# Side-chain swaps in a minibinder against a Pseudomonadota transcriptional regulator

The target is a transcriptional regulator from Pseudomonadota.

Target sequence: MIDTLDRKILSHLLANSDLTSAELGEAVGLSPSAAHRRVGSLKERGYIAGFRAVLSKAARGNPSVVLVNVTLRDQREETMAAFEREIGDVPEIRDCFLMSGEADYMLHVEVRRDDTFERIHRETLARLPGVTRLASHFVIREVFRRP

Starting binder sequence: HERRVSRAEARRRLERAARRLRRALERPEGDADEVRSALNAVFFAYFLLRDGGYNDARVFEFVWFEEREDGLRIFSVRLELYDGTSMRARGRVR

The predicted pose of the binder on its target:
């Protein structure tokens, strides 16, 4: 159960996780040691999955985004498991969603400026197990994207 | 804000690349290397438009699917711009 103080802590960390325990404590009315303990508890209980830097688009090389619909030859569990295993090791695939529509999956693919979508398609996507169709839609502009 | 490439120049590059891709896809017994090279040219030109903040492309779609019977692969490309300019091409590549 997350209490009101835990919710305040999570809200502040979501906005800026670079806060010291002292800064966080001041913001929520705790001593530094109490704030530190509460964050540790939230991590242990699984409410904080982790921390990582949020890079700017420039720092990521202003990559292109391509959304790819994938159709497998069938929806047998073994076919899907083989596909899902292989995509887990592909760093260019940032997200993968199992779809309820005509396509089986939707991939969020990022293409670095020193790379090409053609290479990723030829060397990786077209070789994924079970794939019979790929429909790629280039993203013109990311209107927004929440962390 | 400074821009790397003018809208007119980025647009001309996109149109040239699209025509190149169309020609590559429409060749009998398509050349896989030329299709890939032409696709790269379209991608690069699209990137120039995006980096310049221009949203001229209404649709840019690339579809690949495997024809298992004779080993040929089918590619299709659709590009439509907001001014009504369009290109569609479909081809076979080994």
């Amino acid at each position: 159960m997350i209490d009101t103080l835990d919710r305040k802590i999570l809200s502040h960390l979501l906005a800026n996780s670079d806060l010291t325990s002292a800064e966080l404590g001041e913001a929520v009315g705790l001593s530094p040691s109490a704030a530190h303990r509460r964050v540790g508890s939230l991590k242990e209980r699984g409410y904080i999955a982790g921390f990582r830097a949020v890079l700017s688009k420039a720092a990521r090389g202003n990559p292109s985004v391509v959304l790819v619909n994938v159709t497998l030859r069938d929806q047998r569990e073994e076919t899907m498991a083989a596909f899902e295993r292989e995509i887990g090791d592909v760093p260019e695939i940032r997200d993968c969603f199992l779809m309820s529509g005509e396509a089986d999956y939707m991939l969020h693919v990022e293409v670095r400026r020193d790379d090409t979508f053609e290479r990723i398609h030829r060397e990786t996507l077209a070789r994924l197990p079970g794939v019979t169709r790929l429909a790629s839609h280039f993203v013109i502009r990311e209107v927004f994207r929440r962390p | 804000h400074e821009r790397r490439v003018s809208r007119a120049e980025a647009r001309r590059r996109l149109e040239r690349a699209a025509r190149r891709l169309r020609r590559a896809l429409e060749r009998p017994e398509g050349d896989a290397d030329e299709v890939r090279s032409a696709l790269n040219a379209v991608f690069f030109a699209y990137f120039l438009l995006r980096d310049g903040g221009y949203n001229d492309a209404r649709v840019f779609e690339f579809v690949w699917f495997e024809e298992r019977e004779d080993g040929l692969r089918i590619f299709s490309v659709r590009l439509e711009l907001y001014d009504g300019t369009s290109m569609r091409a479909r081809g076979r590549v080994r």

Every statement about binding rests on a computed assessment of a modelled interface, so neither structures nor outcomes are measured.

## 1. Val63 to Pro

Swapping Val63 to Pro in the binder's first strand gives a predicted loss against the starting sequence, which serves as the reference. Neither binder can be placed reliably on the target, so contacts offer no explanation. Proline lacks a backbone NH and may disturb the strand.

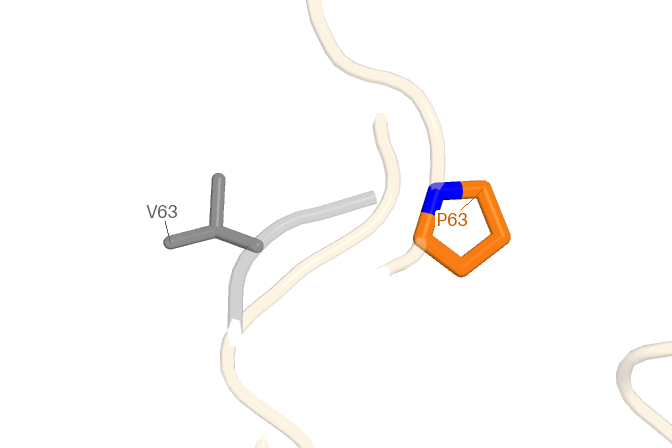
Val63 to Pro, with the old binder laid onto the new pose, the old side chain gray and the new one orange; target residues, blue in close-ups, are too distant to appear here. Each close-up shows one of several predicted models, with close polar atoms joined by dashes; the discussion ignores those that don't recur across predictions.

## 2. Asp51 to Ser and Val63 to Arg

This design combines Asp51 to Ser, in the binder's second helix, with Val63 to Arg, and the result is a predicted loss. The binding mode remains uncertain. Both swaps make the binder more positive, but their effects cannot be separated.

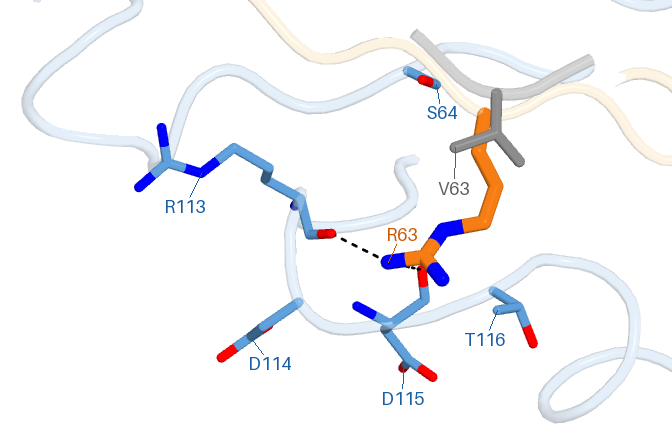
Val63 to Arg, with the old binder laid onto the new pose, near target Ser64, Arg113, Asp114, Asp115 and Thr116.

## 3. Arg58 to Asn and Phe62 to Leu

Changing Arg58 to Asn and Phe62 to Leu brings a predicted loss. The binder's first strand gives up a positive charge and an aromatic ring, and without a trustworthy model of the complex it is unclear which matters.

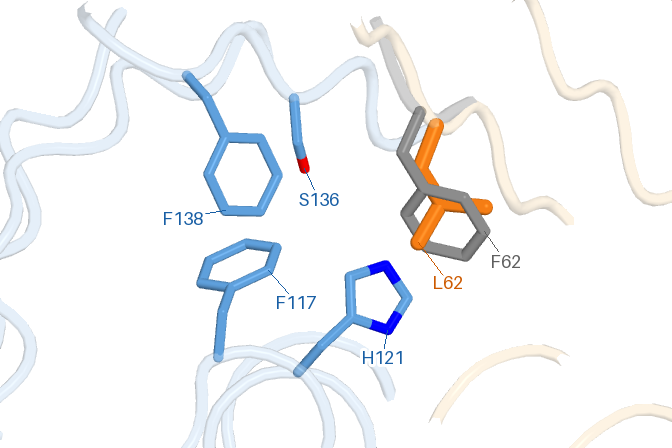
Phe62 to Leu beside target Phe117, His121, Ser136 and Phe138.

## 4. Phe65 to Trp

Phe65 to Trp, a larger ring on the same strand, produces a predicted loss. The binder still has no well-defined position from which to read a cause, and the starting sequence remains the reference.

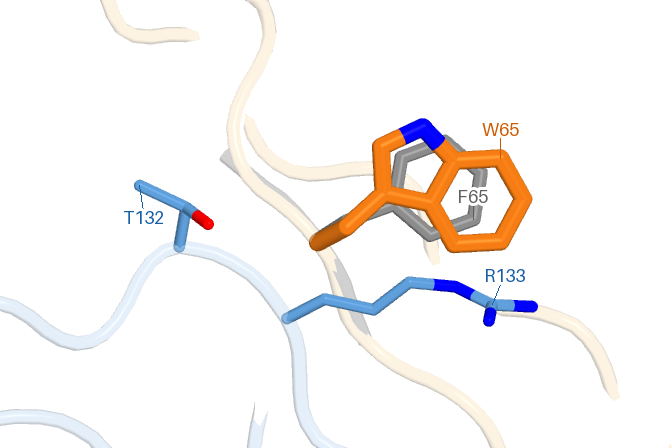
Phe65 to Trp with target Thr132 and Arg133.

## 5. Arg36 to Tyr

Swapping Arg36 to Tyr in the second helix gives a large predicted gain. The complex is now modelled with confidence: the tyrosine rests against Glu118, His121 and Arg122 on a target helix and hydrogen bonds to His121. Its ring probably supplies a broad, neutral packing surface, whereas the flexible arginine may be repelled by target Arg122. This design becomes the reference.

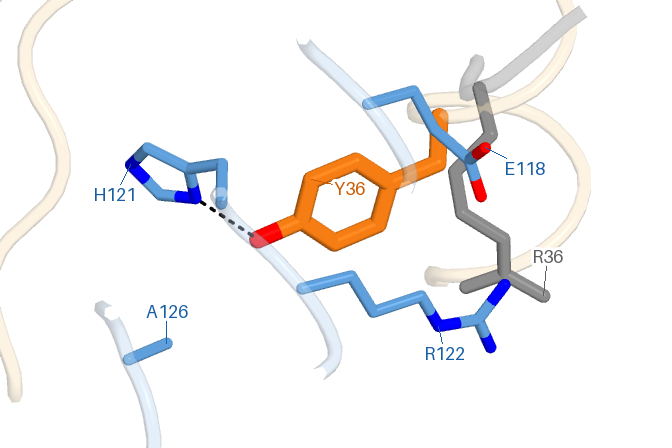
Arg36 to Tyr among target Glu118, His121, Arg122 and Ala126.

## 6. Phe60 to Val and Phe62 to Leu

Together, Phe60 to Val and Phe62 to Leu cause a large predicted loss. In the reference, these binder residues pair with a target strand through backbone hydrogen bonds, Phe60 to target Phe138 and Phe62 to target Ser136. They also pack against target Phe138 and His121, respectively.

With the smaller side chains, the binder's placement becomes uncertain. Valine and leucine can make the same backbone bonds, which suggests that one or both rings help hold the pairing in place.

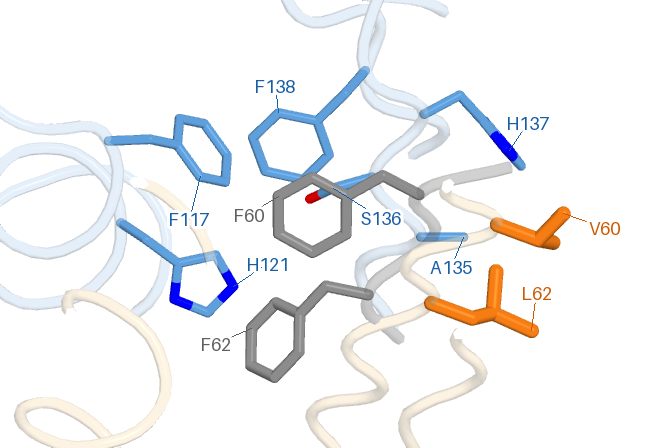
Phe60 to Val and Phe62 to Leu alongside target Phe117, His121 and Ala135 through Phe138.

## 7. Tyr46 to Arg

For Tyr46 to Arg, in the second helix, a loss is predicted. The tyrosine lies against target Phe138 and Ile140 and hydrogen bonds to the backbone of Val139. Arginine only grazes Val139 and Ile140, and binder Arg50 stops packing against target Ser64. This largely nonpolar patch appears to suit tyrosine better than a charged chain.

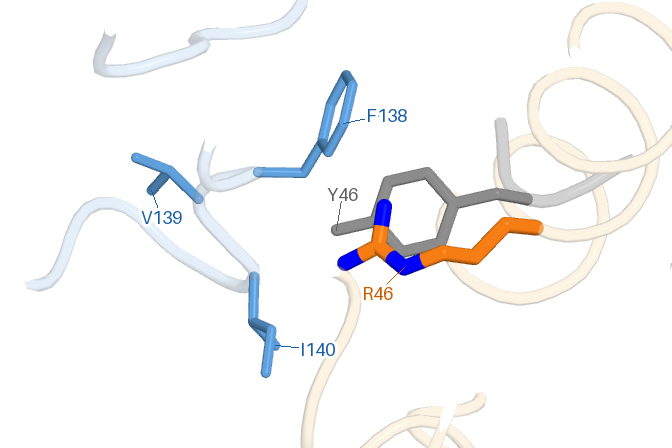
Tyr46 to Arg next to target Phe138, Val139 and Ile140.

## 8. Tyr36 to Glu

The swap of Tyr36 to Glu leads to a large predicted loss. Without the ring on the target helix and its hydrogen bond to His121, the model no longer settles on a binding mode. Glutamate offers less packing surface, and its charge may conflict with target Glu118.

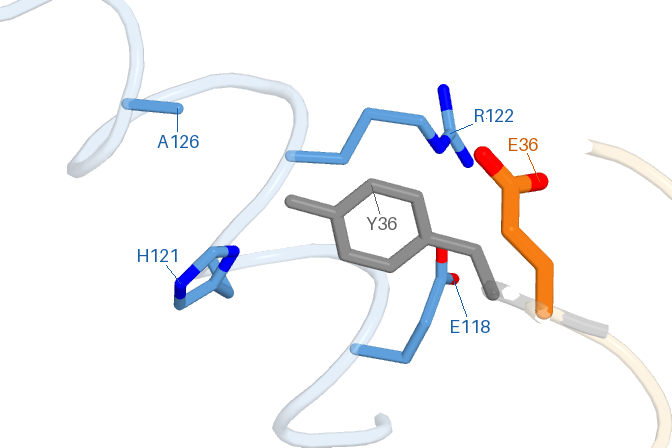
Tyr36 to Glu with target Glu118, His121, Arg122 and Ala126.

## 9. Val63 to Met

Val63 to Met results in a predicted loss. Valine touches both Arg133 and Ala135 on the target strand, while methionine keeps only Ala135 despite its greater length. A compact, beta-branched residue probably fits this strand position better.

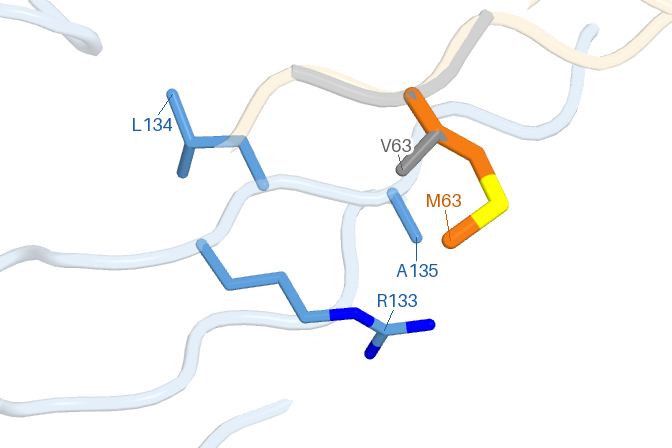
Val63 to Met beside target Arg133, Leu134 and Ala135.

## 10. Phe65 to Glu

Changing Phe65 to Glu yields a predicted gain. Either side chain packs against target Arg133, but glutamate also complements its charge, a plausible advantage. On either side, binder Trp64 gains contact with target Val131, and binder Glu66 with target Thr132. In the binder helix, Phe47 leaves target Arg113 and takes over from Phe43 against target Ser64. The reference now carries Tyr36 and Glu65.

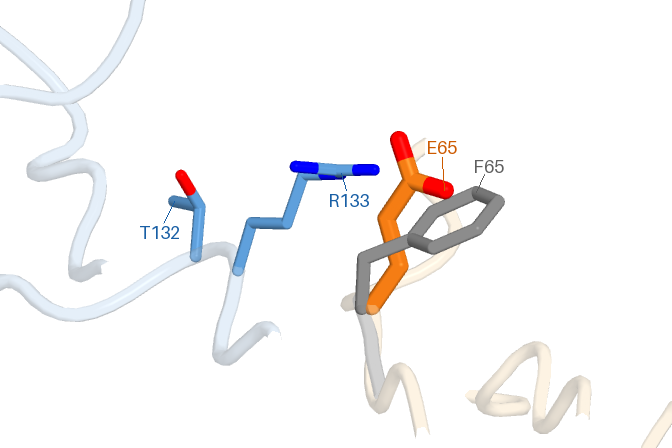
Phe65 to Glu near target Thr132 and Arg133.

## 11. Glu61 to Leu

With Glu61 to Leu, in the first strand, the design suffers a large predicted loss. Glutamate lies against target His137 and hydrogen bonds to it, whereas the leucine design cannot be positioned with confidence. Leucine's side chain cannot form that bond, so a polar partner for the histidine seems important.

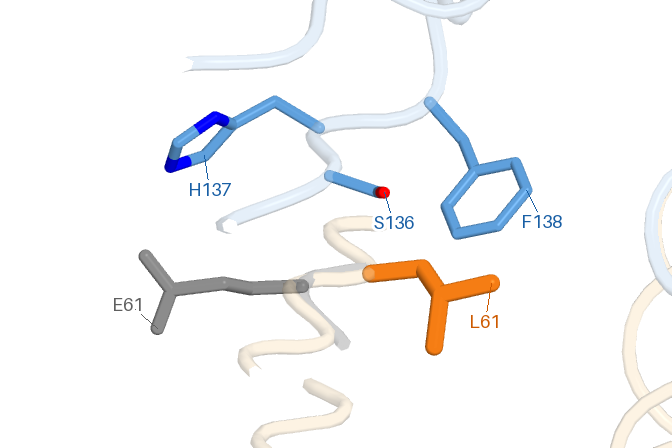
Glu61 to Leu, with the variant laid onto the earlier design's pose, beside target Ser136, His137 and Phe138.

## 12. Tyr36 to Ile and Tyr46 to Phe

Pairing Tyr36 to Ile with Tyr46 to Phe gives a large predicted loss. Isoleucine keeps contact with target Glu118 but no longer reaches His121 or Arg122. Phenylalanine, lacking the hydroxyl, forfeits hydrogen bonds to the target backbone at Val139 and Ile140 and only brushes Phe138.

The salt bridge from binder Asp33 to target Arg122 also disappears, as does packing of binder Arg50 and Trp64 against target Ser64 and Ala126, respectively. Either swap, or both, could be responsible.

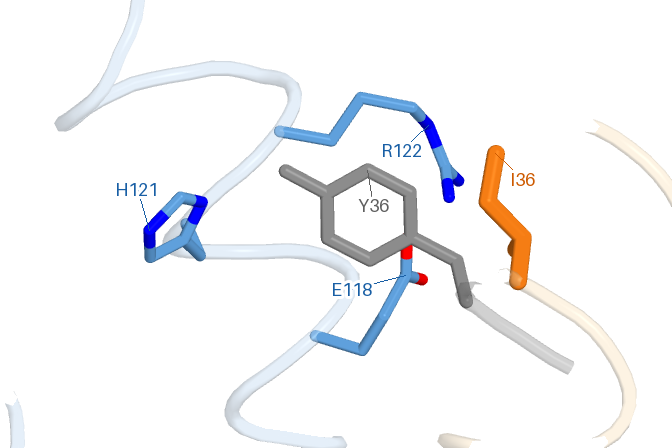
Tyr36 to Ile with target Glu118, His121 and Arg122.

## 13. Phe62 to Asn and Glu65 to Asp

The swaps Phe62 to Asn and Glu65 to Asp add up to a large predicted loss. Asparagine preserves the backbone bond to target Ser136 but not the packing against His121, and binder Phe43 loses target Phe117. Aspartate stays against target Arg133 and forms a salt bridge with it. The missing ring is thus the likelier cause, although neither swap is tested alone.

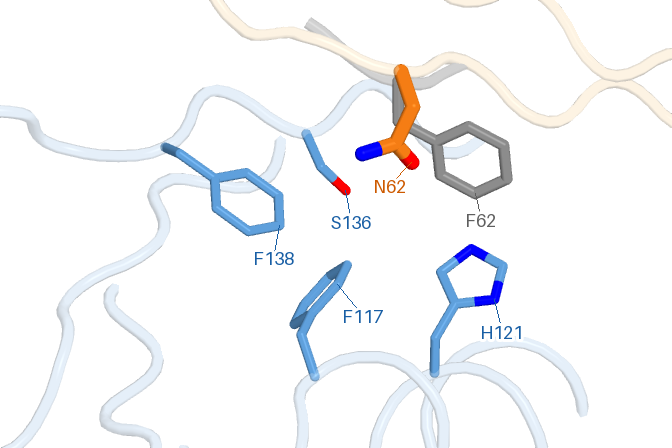
Phe62 to Asn among target Phe117, His121, Ser136 and Phe138.

## 14. Glu2 to Gln

Glu2 to Gln leaves predicted binding essentially unchanged. Neither residue in this binder loop makes a lasting contact with the target. Binder Leu39, Phe43 and Phe47 pick up contacts with target Phe117, Ser64 and Arg113, respectively, a reminder that modelled contacts can shift without any benefit. The reference keeps Glu2.

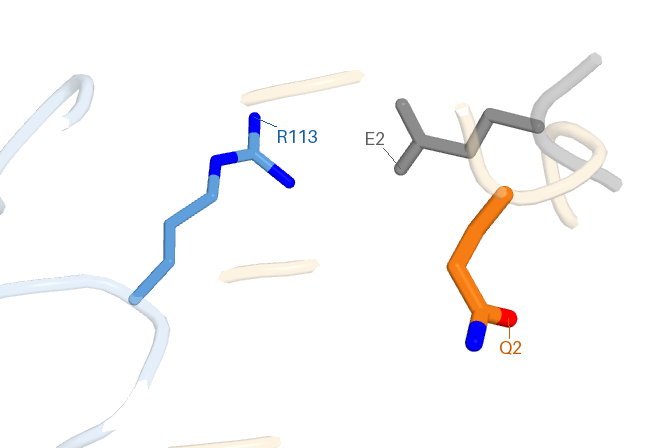
Glu2 to Gln, shown with target Arg113.

## 15. Arg50 to Met and Glu65 to Pro

When Arg50 to Met accompanies Glu65 to Pro, the predicted loss is large. From the second helix, arginine hydrogen bonds to target Ser64 and packs against it and Ile140; methionine only skims that area. Proline gives up target Arg133 for a glancing contact with Thr132, and neighbouring binder Trp64 loses its packing against target Val131, Thr132 and Arg133. Proline may distort the strand, but each swap's share is unknown.

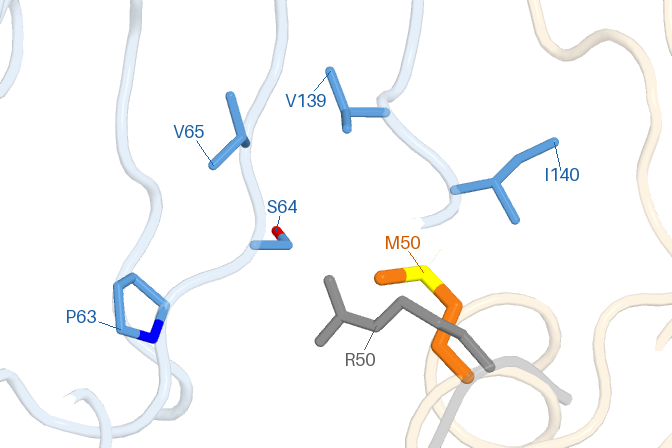
Arg50 to Met near target Pro63, Ser64, Val65, Val139 and Ile140.

## 16. Phe47 to Arg and Ala57 to Val

Phe47 to Arg, in the second helix, and Ala57 to Val, in a loop, together bring a predicted gain. Where phenylalanine touches target Ser64, arginine lies along target Arg113 and hydrogen bonds to its backbone, despite the nearby like charge. Valine packs against target Ile140, which alanine scarcely reaches.

Binder Leu39, Phe43 and Phe44 also gain contacts with target Phe117, Ser64 and Thr116, respectively. The new hydrogen bond and the added nonpolar bulk may each help, and both swaps enter the reference.

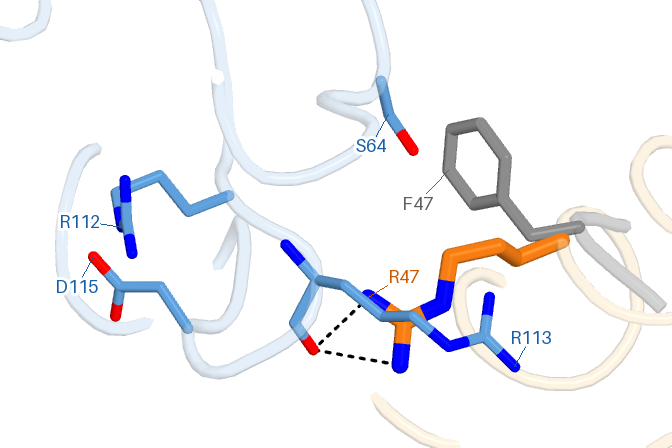
Phe47 to Arg beside target Ser64, Arg112, Arg113 and Asp115.

## 17. Phe43 to Leu

Swapping Phe43 to Leu in the second helix is predicted to be about neutral. The ring touches target Ser64, Val111, Phe117 and Phe138, and leucine retains the phenylalanines, which may be the contacts that matter. Elsewhere, binder Asn40 and Tyr46 gain hydrogen bonds while Asn40, Phe44 and Arg50 lose packing, perhaps an even trade. The reference keeps Phe43.

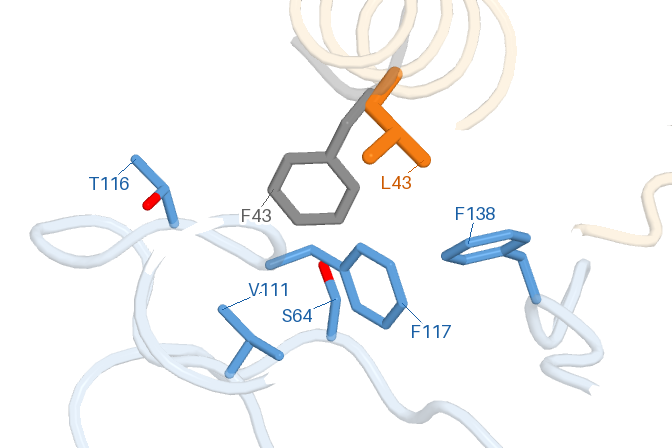
Phe43 to Leu among target Ser64, Val111, Thr116, Phe117 and Phe138.

## 18. Tyr36 to Glu

Made in the current reference, Tyr36 to Glu gives a predicted loss. Glutamate forms a salt bridge with target Arg122, but binder Asp33 loses its own bridge to that residue. The contacts with target His121 vanish, and the new side chain sits against the like-charged target Glu118. The penalty is milder than in design 8, possibly because the swaps adopted since then help hold the binder in place.

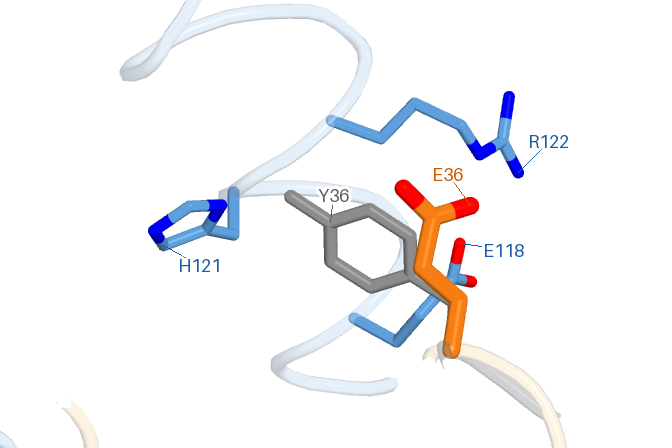
Tyr36 to Glu next to target Glu118, His121 and Arg122.

## The best design and what the target favors

Design 16 is the best overall, with a confidently modelled interface and a large predicted gain over the start. It carries Arg36 to Tyr, Phe47 to Arg, Ala57 to Val and Phe65 to Glu.

Final binder sequence: HERRVSRAEARRRLERAARRLRRALERPEGDADEVYSALNAVFFAYRLLRDGGYNDVRVFEFVWEEEREDGLRIFSVRLELYDGTSMRARGRVR

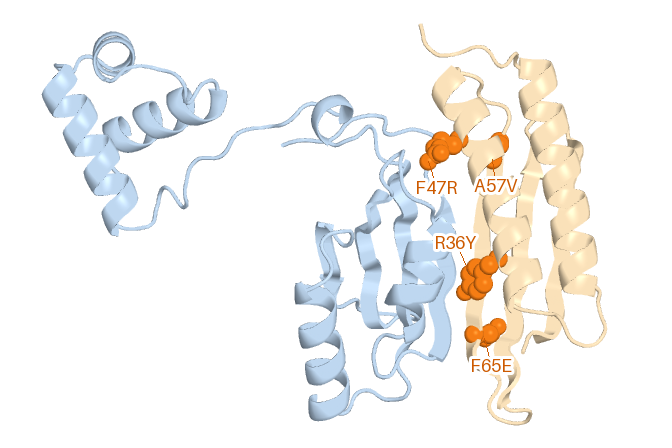
The whole final complex, with the target pale blue, the binder pale orange and side chains that differ from the start as orange spheres.

The predictions favor a binder that engages this target with both a strand and a helix. Along the strand, binder Phe60, Phe62, Trp64 and Glu66 make backbone hydrogen bonds with target Phe138, Ser136, Leu134 and Thr132. The preferred side chains are aromatic at binder positions 60 and 62, though these are tested only in paired swaps, with a hydrogen-bonding glutamate at 61 and a compact valine at 63. Glutamate is also favored at 65, where it forms a salt bridge with target Arg133 in the final model.

On the binder helix, the clearest preference is for tyrosine at 36, which combines packing with a hydrogen bond to target His121. Tyr46 and Arg50 likewise offer both packing and hydrogen bonds, while position 43 accepts either phenylalanine or leucine. Binder Arg47 and the loop residue Val57 are favored as a pair.

The predictions argue against proline in the pairing strand, shrinking its aromatic residues, leucine at 61, a charged residue at 36 and arginine at 46. They also suggest that a new salt bridge is a poor exchange for a well-packed ring on this surface.